The starting design is an 87-residue minibinder of three helices, which lays its first two helices and the loop between them against a SpoIIAA-like protein from Ohtaekwangia. All the complexes here are modelled, so structures and binding outcomes alike are predictions rather than measurements.

Target sequence: MNQHPTTIRLHTQEIGTLDYDPSVPCIIATHIGYILDEEFRDFLNLGLKFLIEKKKTHGKIAWLVDASQLEANLSEEWAVRDWNPRALAEGIQHVAFVLPSDVFGKIPVQNYVDLNEQNQSSAKMVTAIFEDIESAKEWLRESLRNF

Starting binder sequence: MSEEEKERKRERKKENRKKQKLMKEKLKEGKKYLKKLGEDNIPEEAIEKLRESFRAQSKAPEYEGLIDEAYDLLEEALDVLKEAANA

This is the structural model for those sequences.
């Protein structure tokens, strides 16, 4: 419940934020609104840069997507084909999603899950979906303990 | 990649971004219909067209013509939503 004292803001822009939570540990990618392809790719690449930096402290680190305010994004094909393999190579294997309340935002999340399951050319990304960020963090903590 | 392919990709990216901004505005209109309908009353046909539209948008950087297909699908989905919301 009181996560703010342990969560560190790394980046802020209109389409979202990147935060670091050392208590998991994870990078939290918060997506806000309708996100165009180029901005989404740049945002995820920046997040991966931060993840690589923070991984030096922990050895293991997870990725948490807070999509609760997402209205749409347009880059699921790129994310599965290009970003996921690079993230896996850096040690991300567990991704938790906090669901958007908006049906428009739920569609990109479902499309990502479907594409990830179909992509046999990359190592498996283990994903799980949650209604709230605390449940997502707990799943990531448990996953990293067993990883 | 040839210089000609690089130029074609740059032009496609520019066209895609322009169309995506128009689609963003159409989605704002669509949210009004969704709010009026409520989540339990959204026609399945609209959901399927939205899924196809977003999937095509995701592939549009690599395949010419998909942004136009995505736009048409979005408009069809919005027509379905509008009709349902006004029923």
């Amino acid at each position: 419940m009181n996560q703010h004292p342990t969560t560190i803001r790394l980046h802020t822009q209109e389409i979202g934020t990147l935060d670091y939570d050392p208590s998991v540990p994870c990078i939290i990618a918060t997506h806000i609104g309708y996100i165009l392809d180029e901005e989404f790719r740049d945002f995820l690449n920046l997040g991966l840069k931060f993840l690589i930096e923070k991984k030096k402290t922990h050895g293991k680190i997870a990725w948490l997507v807070d999509a609760s305010q997402l209205e749409a994004n347009l880059s699921e094909e790129w994310a599965v084909r290009d970003w996921n393999p690079r993230a896996l190579a850096e040690g991300i294997q567990h991704v938790a999603f906090v669901l958007p309340s908006d049906v428009f935002g739920k569609i990109p999340v479902q499309n990502y899950v479907d594409l990830n399951e179909q992509n046999q050319s990359s190592a498996k990304m283990v994903t799980a979906i949650f209604e709230d960020i605390e449940s997502a963090k707990e799943w990531l903590r448990e996953s990293l303990r067993n990883f | 990649m040839s210089e000609e392919e690089k130029e074609r990709k740059r032009e496609r990216k520019k066209e895609n971004r322009k169309k995506q901004k128009l689609m963003k505005e159409k989605l704002k209109e669509g949210k009004k219909y969704l709010k009026k309908l409520g989540e339990d009353n959204i026609p399945e046909e609209a959901i399927e067209k939205l899924r196809e539209s977003f999937r095509a948008q995701s592939k549009a950087p690599e395949y010419e013509g998909l942004i136009d297909e995505a736009y048409d699908l979005l408009e069809e989905a919005l027509d379905v939503l509008k009709e349902a919301a006004n029923a």

At the centre, binder Leu27, Leu34, Leu50 and Phe54 gather around target Phe104, with the last two also covering target Ile107. Binder Lys24, Leu27 and Gln57 meet target Tyr34. Polar contacts ring this core: binder Arg17, Glu39 and Glu62 form salt bridges with target Glu39, Lys106 and Arg81, respectively, and binder Ser58 hydrogen-bonds to the backbone of target Glu76 and Glu77.

## Trial 1: L34R and S58F

With L34R and S58F together, predicted affinity falls. Binder Arg34 stays against target Phe104 and pairs with target Asp102, but binder Lys31 loses those same partners. Binder Phe58 rests on target Glu77 without the serine's hydrogen bonds. Either edit could be responsible, and the start remains the running best.

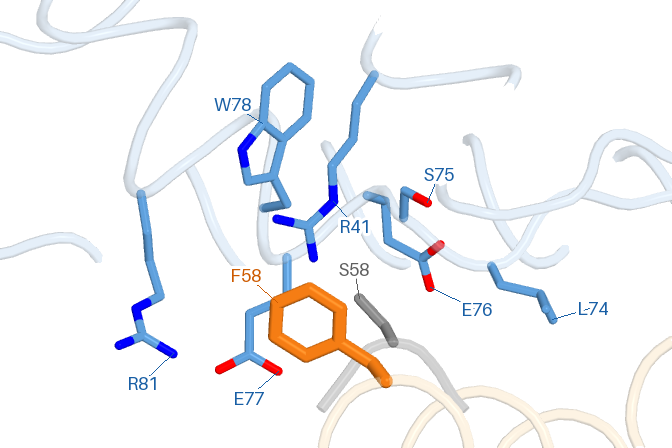
S58F is shown near target Glu76, Glu77 and Trp78, with the old side chain gray, the new one orange and target residues blue. Each close-up shows one of several predicted models, with close polar atoms joined by dashes; the description keeps to bonds found in a majority of the models.

## Trial 2: K21L

K21L raises predicted affinity and gives a new running best. On helix 1, lysine and leucine both just graze target Leu36, while farther off binder Arg55 gains a hydrogen bond to target Asn111. Leucine may be a better neighbour than a charge for the nonpolar Leu36, though the local contacts explain little.

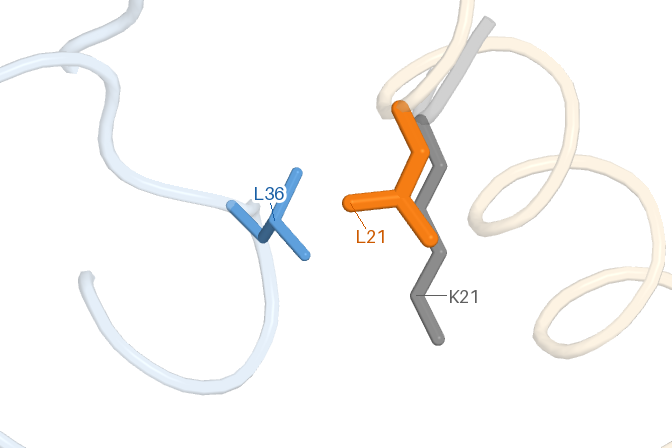
K21L is shown beside target Leu36.

## Trial 3: L34I

Predicted affinity falls with L34I, so leucine stays. At this helix 1 position, leucine reaches target Val103 and Phe104, whereas isoleucine reaches only Phe104. Binder Gln20 picks up target Leu74, but binder Arg55 and Ser58 lose their hydrogen bonds. Since both side chains are hydrophobic, the likely difficulty is shape, with isoleucine branching close to the backbone.

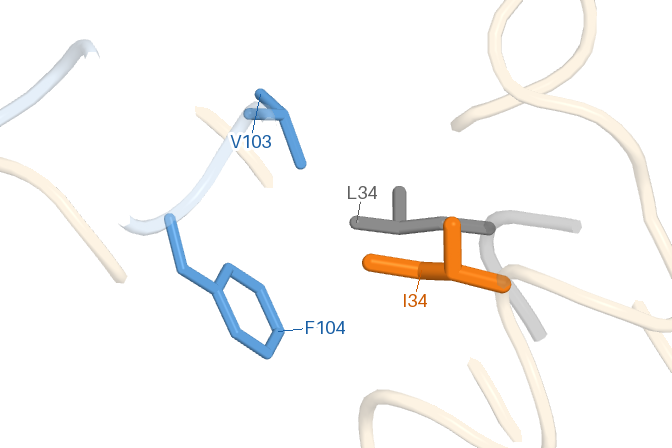
L34I is shown with target Val103 and Phe104.

## Trial 4: E39L and I42R

Combining E39L and I42R makes predicted affinity fall sharply, and neither is kept. In the running best's loop, Glu39 pairs with target Lys106 and Ile42 lies against target Val103. The variant cannot be placed reliably, so its contacts are unknown. Removing a salt bridge and putting a charge beside a nonpolar patch could each contribute.

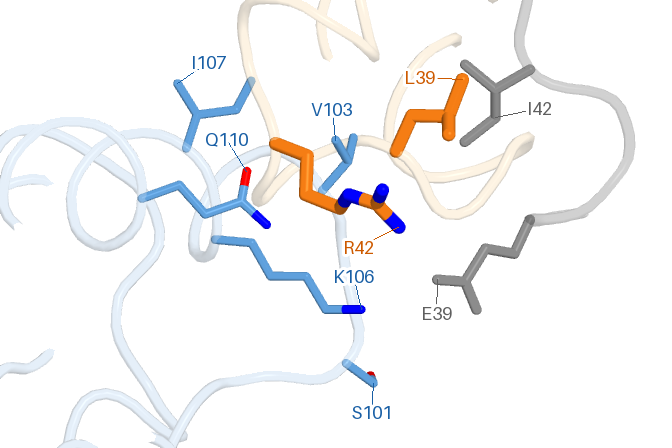
E39L and I42R are shown near target Val103 and Lys106, with the variant laid onto the earlier design's pose.

## Trial 5: Q20E and Y71F

Q20E with Y71F leaves predicted affinity about level, and the running best stands. Binder Glu20 keeps the glutamine's contact with target Leu36 but brings a like charge near target Asp37. Position 71, on helix 3, has no consistent target contact as either residue. Binder Phe54 leaves target Ala72 and binder Ser58 loses its bonds to the target backbone, apparently at little net cost.

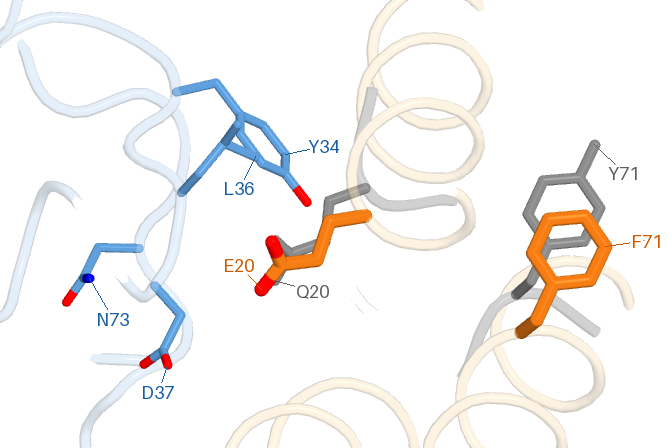
Q20E and Y71F are shown with target Tyr34, Leu36, Asp37 and Asn73.

## Trial 6: S58V

A large fall in predicted affinity follows S58V, which is dropped. The serine on helix 2 hydrogen-bonds to the backbone of target Glu76 and Glu77, while valine sits against target Leu74 and Ser75. Binder Arg17 also loses its salt bridge, and binder Phe54 comes away from target Phe104. Trial 5 sheds the serine's bonds cheaply, so valine's branched, nonpolar bulk probably matters as well, perhaps by shifting how the helix sits.

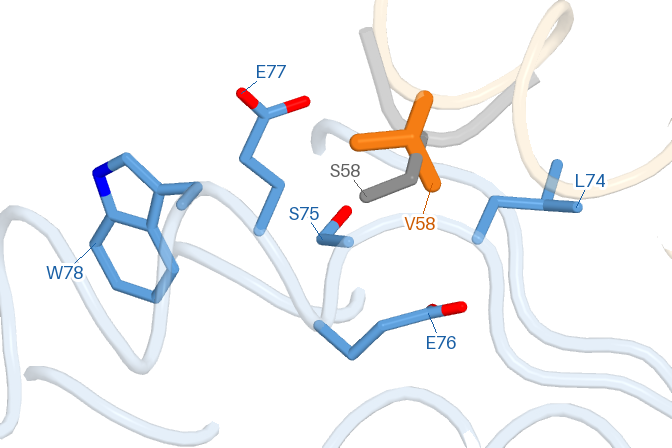
S58V is shown beside target Leu74, Ser75, Glu76 and Glu77.

## Trial 7: I47K

Predicted affinity rises with I47K, and the edit is carried forward. Isoleucine at this helix 2 position makes no lasting target contact, and lysine only brushes target Ile107. Elsewhere, binder Gln20 gains hydrogen bonds to target Asp37, while binder Arg55 and Ser58 lose those to target Asn111 and Glu76, respectively. Lysine may suit a partly exposed rim better, but the contacts give no clear cause.

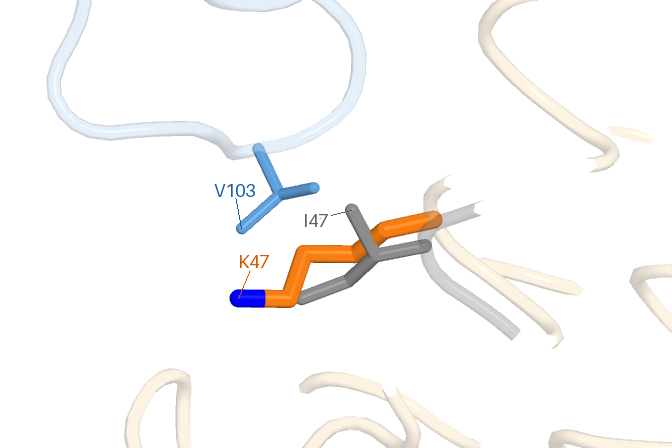
I47K is shown near target Val103.

## Trial 8: R55K

After R55K, predicted affinity is essentially unchanged, and arginine is retained. From helix 2, arginine forms a salt bridge with target Glu77 and lies along target Asn111 and Leu115. Lysine keeps only Asn111, and among other shifts binder Gln20 and Gln57 gain contacts with target Tyr34. A long, positive side chain seems sufficient even without that bridge.

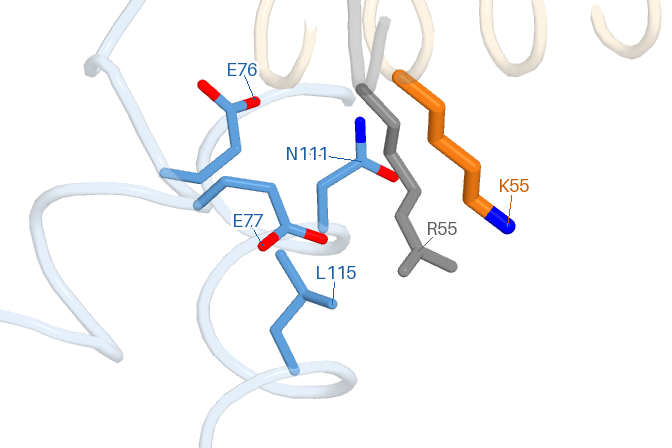
R55K is shown with target Glu77, Asn111 and Leu115.

## Trial 9: D40E

D40E makes no appreciable difference to predicted affinity and is not adopted. Neither acid engages the target consistently from this spot in the binder's loop, so a longer side chain with the same charge presumably has little to change.

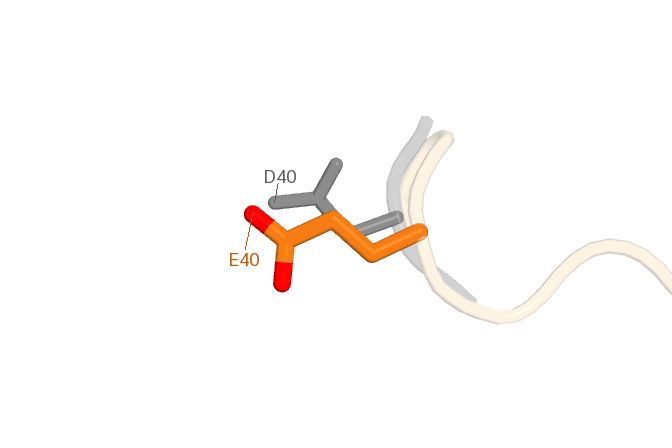
D40E is shown with no target residue close enough to draw.

## Trial 10: L50Y

With L50Y, predicted affinity falls steeply, and leucine remains. Both residues reach from helix 2 to target Phe104 and Ile107. Around the tyrosine, however, binder Lys31 loses target Phe104, binder Arg55 loses target Leu115, and binder Phe54 picks up target Asn73. The larger ring and its hydroxyl probably fit poorly in this hydrophobic centre.

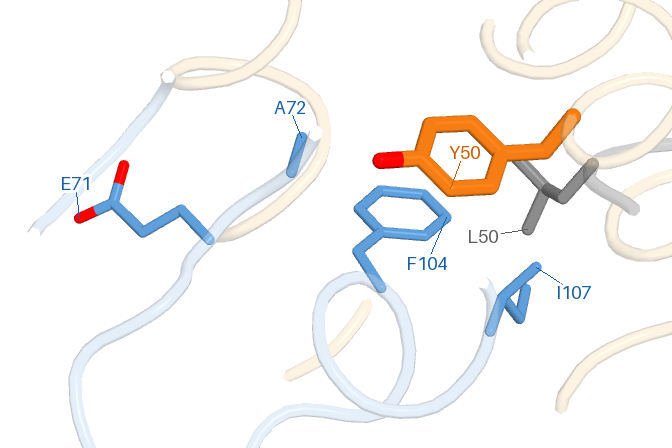
L50Y is shown among target Glu71, Ala72, Phe104 and Ile107.

## Trial 11: R55T

R55T brings a fall in predicted affinity and is set aside. Binder Thr55 hydrogen-bonds to target Asn111 but gives up target Glu77 and Leu115. Lysine loses those contacts without penalty, so the likelier causes are the missing positive charge near an acidic patch, or threonine's shorter, branched shape in a helix.

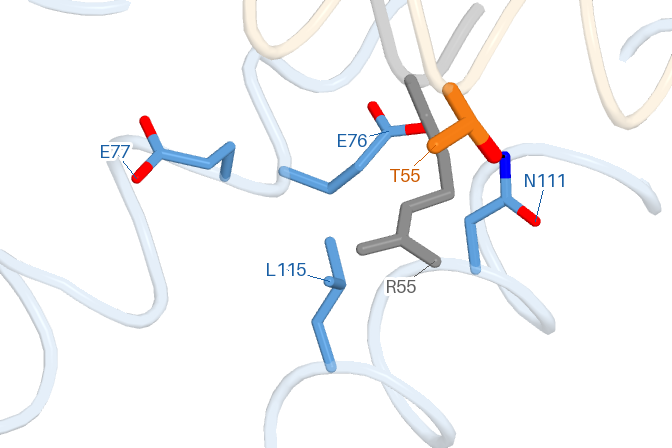
R55T is shown with target Glu76, Glu77, Asn111 and Leu115.

## Trial 12: G30N

Predicted affinity falls a long way with G30N, so glycine stays. Either residue on helix 1 only skims target Phe104, but with asparagine, binder Leu50 loses that ring and binder Gln20 loses part of its hold on target Asp37. Glycine probably leaves room that the neighbouring side chains need to close around Phe104.

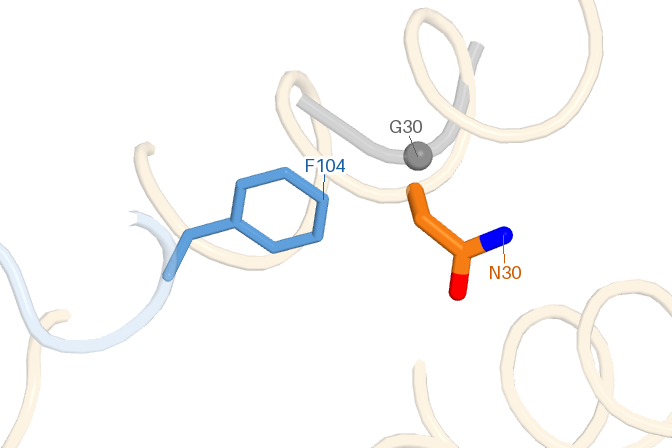
G30N is shown next to target Phe104.

## Trial 13: Q20M

Q20M holds predicted affinity about steady and is not carried forward. Methionine on helix 1 still lies against target Leu36 and Asp37 but cannot make glutamine's hydrogen bonds to Asp37. Those bonds may add little, or nonpolar contact may compensate for them.

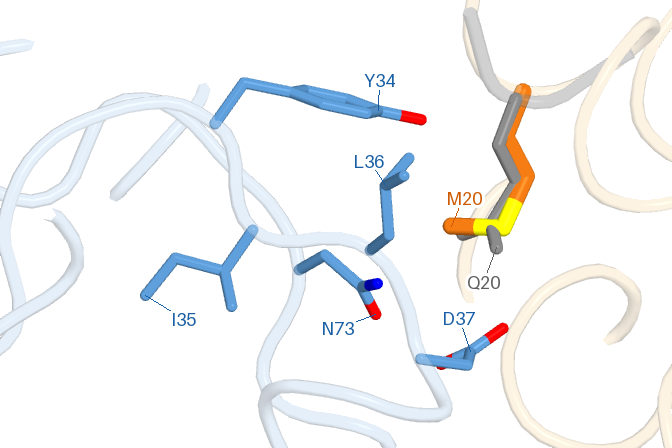
Q20M is shown near target Tyr34, Leu36 and Asp37.

## Trial 14: L34Q

Predicted affinity hardly moves with L34Q, and the running best keeps leucine. Binder Gln34 preserves the contact with target Phe104, adds target Asp102 and hydrogen-bonds to the backbone of target Val103, although binder Glu39 and Ile42 slip off Val103. Set beside L34I, this suggests that reach and shape count for more here than hydrophobicity alone.

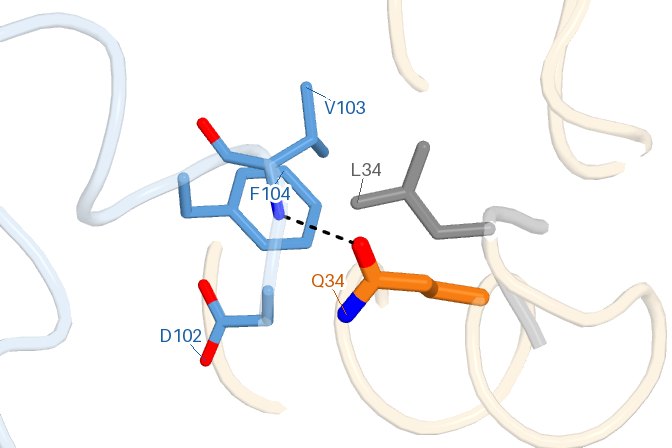
L34Q is shown with target Asp102, Val103 and Phe104.

## Trial 15: L74F and L81I

When L74F and L81I are made together, predicted affinity rises, and both join the running best. On helix 3, Phe74 lightly meets target Tyr34 where leucine has no regular contact, and Ile81 touches target Phe104 as leucine does. Binder Met23 and Leu27 gain target Tyr34 and Glu71, respectively, and binder Glu39 hydrogen-bonds to the backbone of target Val103, though binder Arg55 loses target Leu115. The bundle may settle more snugly, but neither edit can be credited alone.

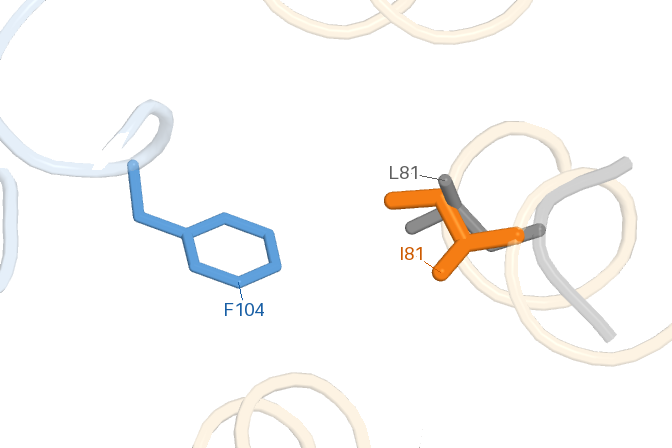
L81I is shown beside target Phe104.

## Trial 16: Q20E

On its own, Q20E leaves predicted affinity much as it is, so glutamine remains. Binder Glu20 keeps target Leu36 and the bond to the backbone of target Asp37, but loses the bond to its side chain, and binder Met23 leaves target Tyr34. As with methionine, the position appears tolerant.

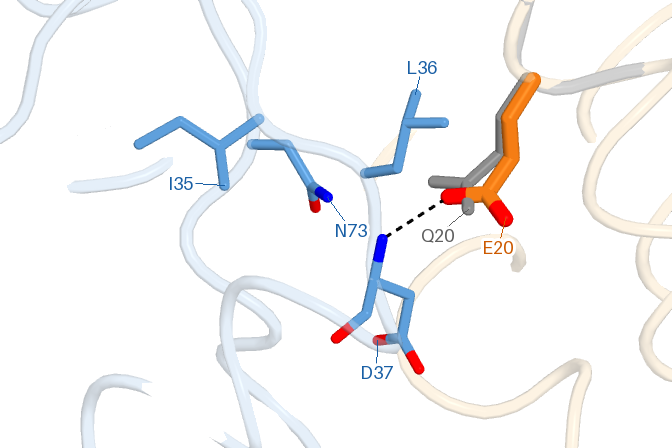
Q20E is shown near target Ile35, Leu36 and Asp37.

## Trial 17: E39V and Q57Y

The pair E39V and Q57Y produces a steep fall in predicted affinity and is discarded. Binder Val39 only grazes target Ser101 and Val103, losing the salt bridge to target Lys106 and the bond to Val103's backbone. Binder Tyr57 trades glutamine's hydrogen bond with target Tyr34 for one to the backbone of target Asp37, while binder Gln20 loses its bonds there. New contacts from binder Phe54, Ser58 and Lys59 evidently do not compensate, and the two edits' effects cannot be separated.

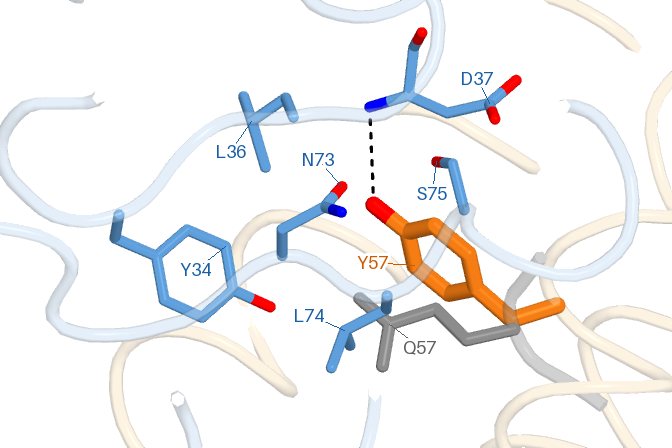
Q57Y is shown among target Tyr34, Asp37 and Leu74.

## Trial 18: I81K

Predicted affinity falls heavily with I81K, so isoleucine is kept. Binder Ile81 rests against target Phe104, whereas lysine finds no stable partner on the target. Distant contacts also rearrange, with binder Lys13 losing target Glu38 and binder Arg17 losing target Leu36 and Glu39. A charge at the edge of the hydrophobic cluster plausibly disturbs how the whole binder sits.

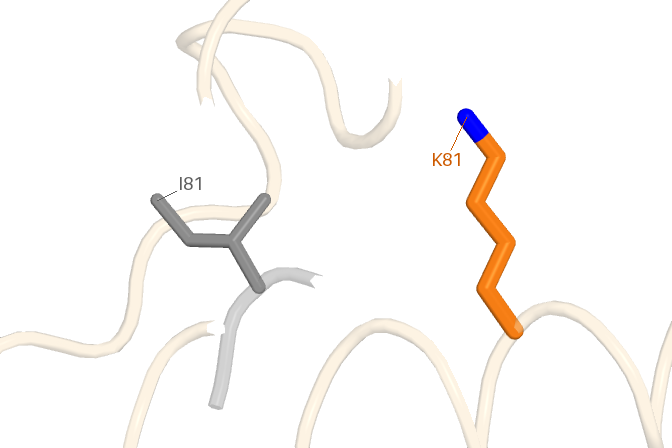
I81K is shown with the old binder laid onto the new pose and no target residue close enough to draw.

## The resulting design

The best design overall carries K21L, I47K, L74F and L81I, and its predicted affinity is far above that of the start. Its interface is modelled with confidence, and binder Leu21 and Lys47 now lie against target Leu36 and Val103, respectively.

Final binder sequence: MSEEEKERKRERKKENRKKQLLMKEKLKEGKKYLKKLGEDNIPEEAKEKLRESFRAQSKAPEYEGLIDEAYDLFEEALDVIKEAANA

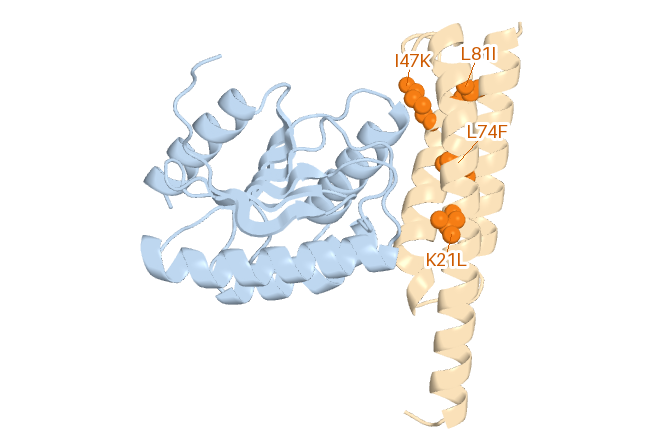
The whole final complex is shown with the target pale blue, the binder pale orange and the side chains that differ from the start as orange spheres.

## What this target wants

The predictions favor a closely fitted, nonpolar enclosure for target Phe104 and Ile107, built from binder Leu27, Leu34, Leu50, Phe54, Leu78 and Ile81, with Gly30 apparently leaving space. They disfavor asparagine at binder position 30, tyrosine at 50 and lysine at 81. Position 34 accepts leucine or glutamine more readily than isoleucine.

Around target Tyr34 and Leu36, they favor leucine over lysine at binder position 21, alongside contacts from Met23, Lys24 and Gln57. Binder Phe74 is supported only together with Ile81.

At the binder's rim, they favor a small, polar serine at 58, a long positive side chain at 55 and lysine at 47. The loop is best left with Glu39 facing target Lys106 and Ile42 on target Val103, although these positions, like 57, are changed only in paired edits. Binder positions 20 and 40 tolerate the substitutions tried, whereas added bulk at 58 and crowding in the nonpolar enclosure are predicted to cost affinity.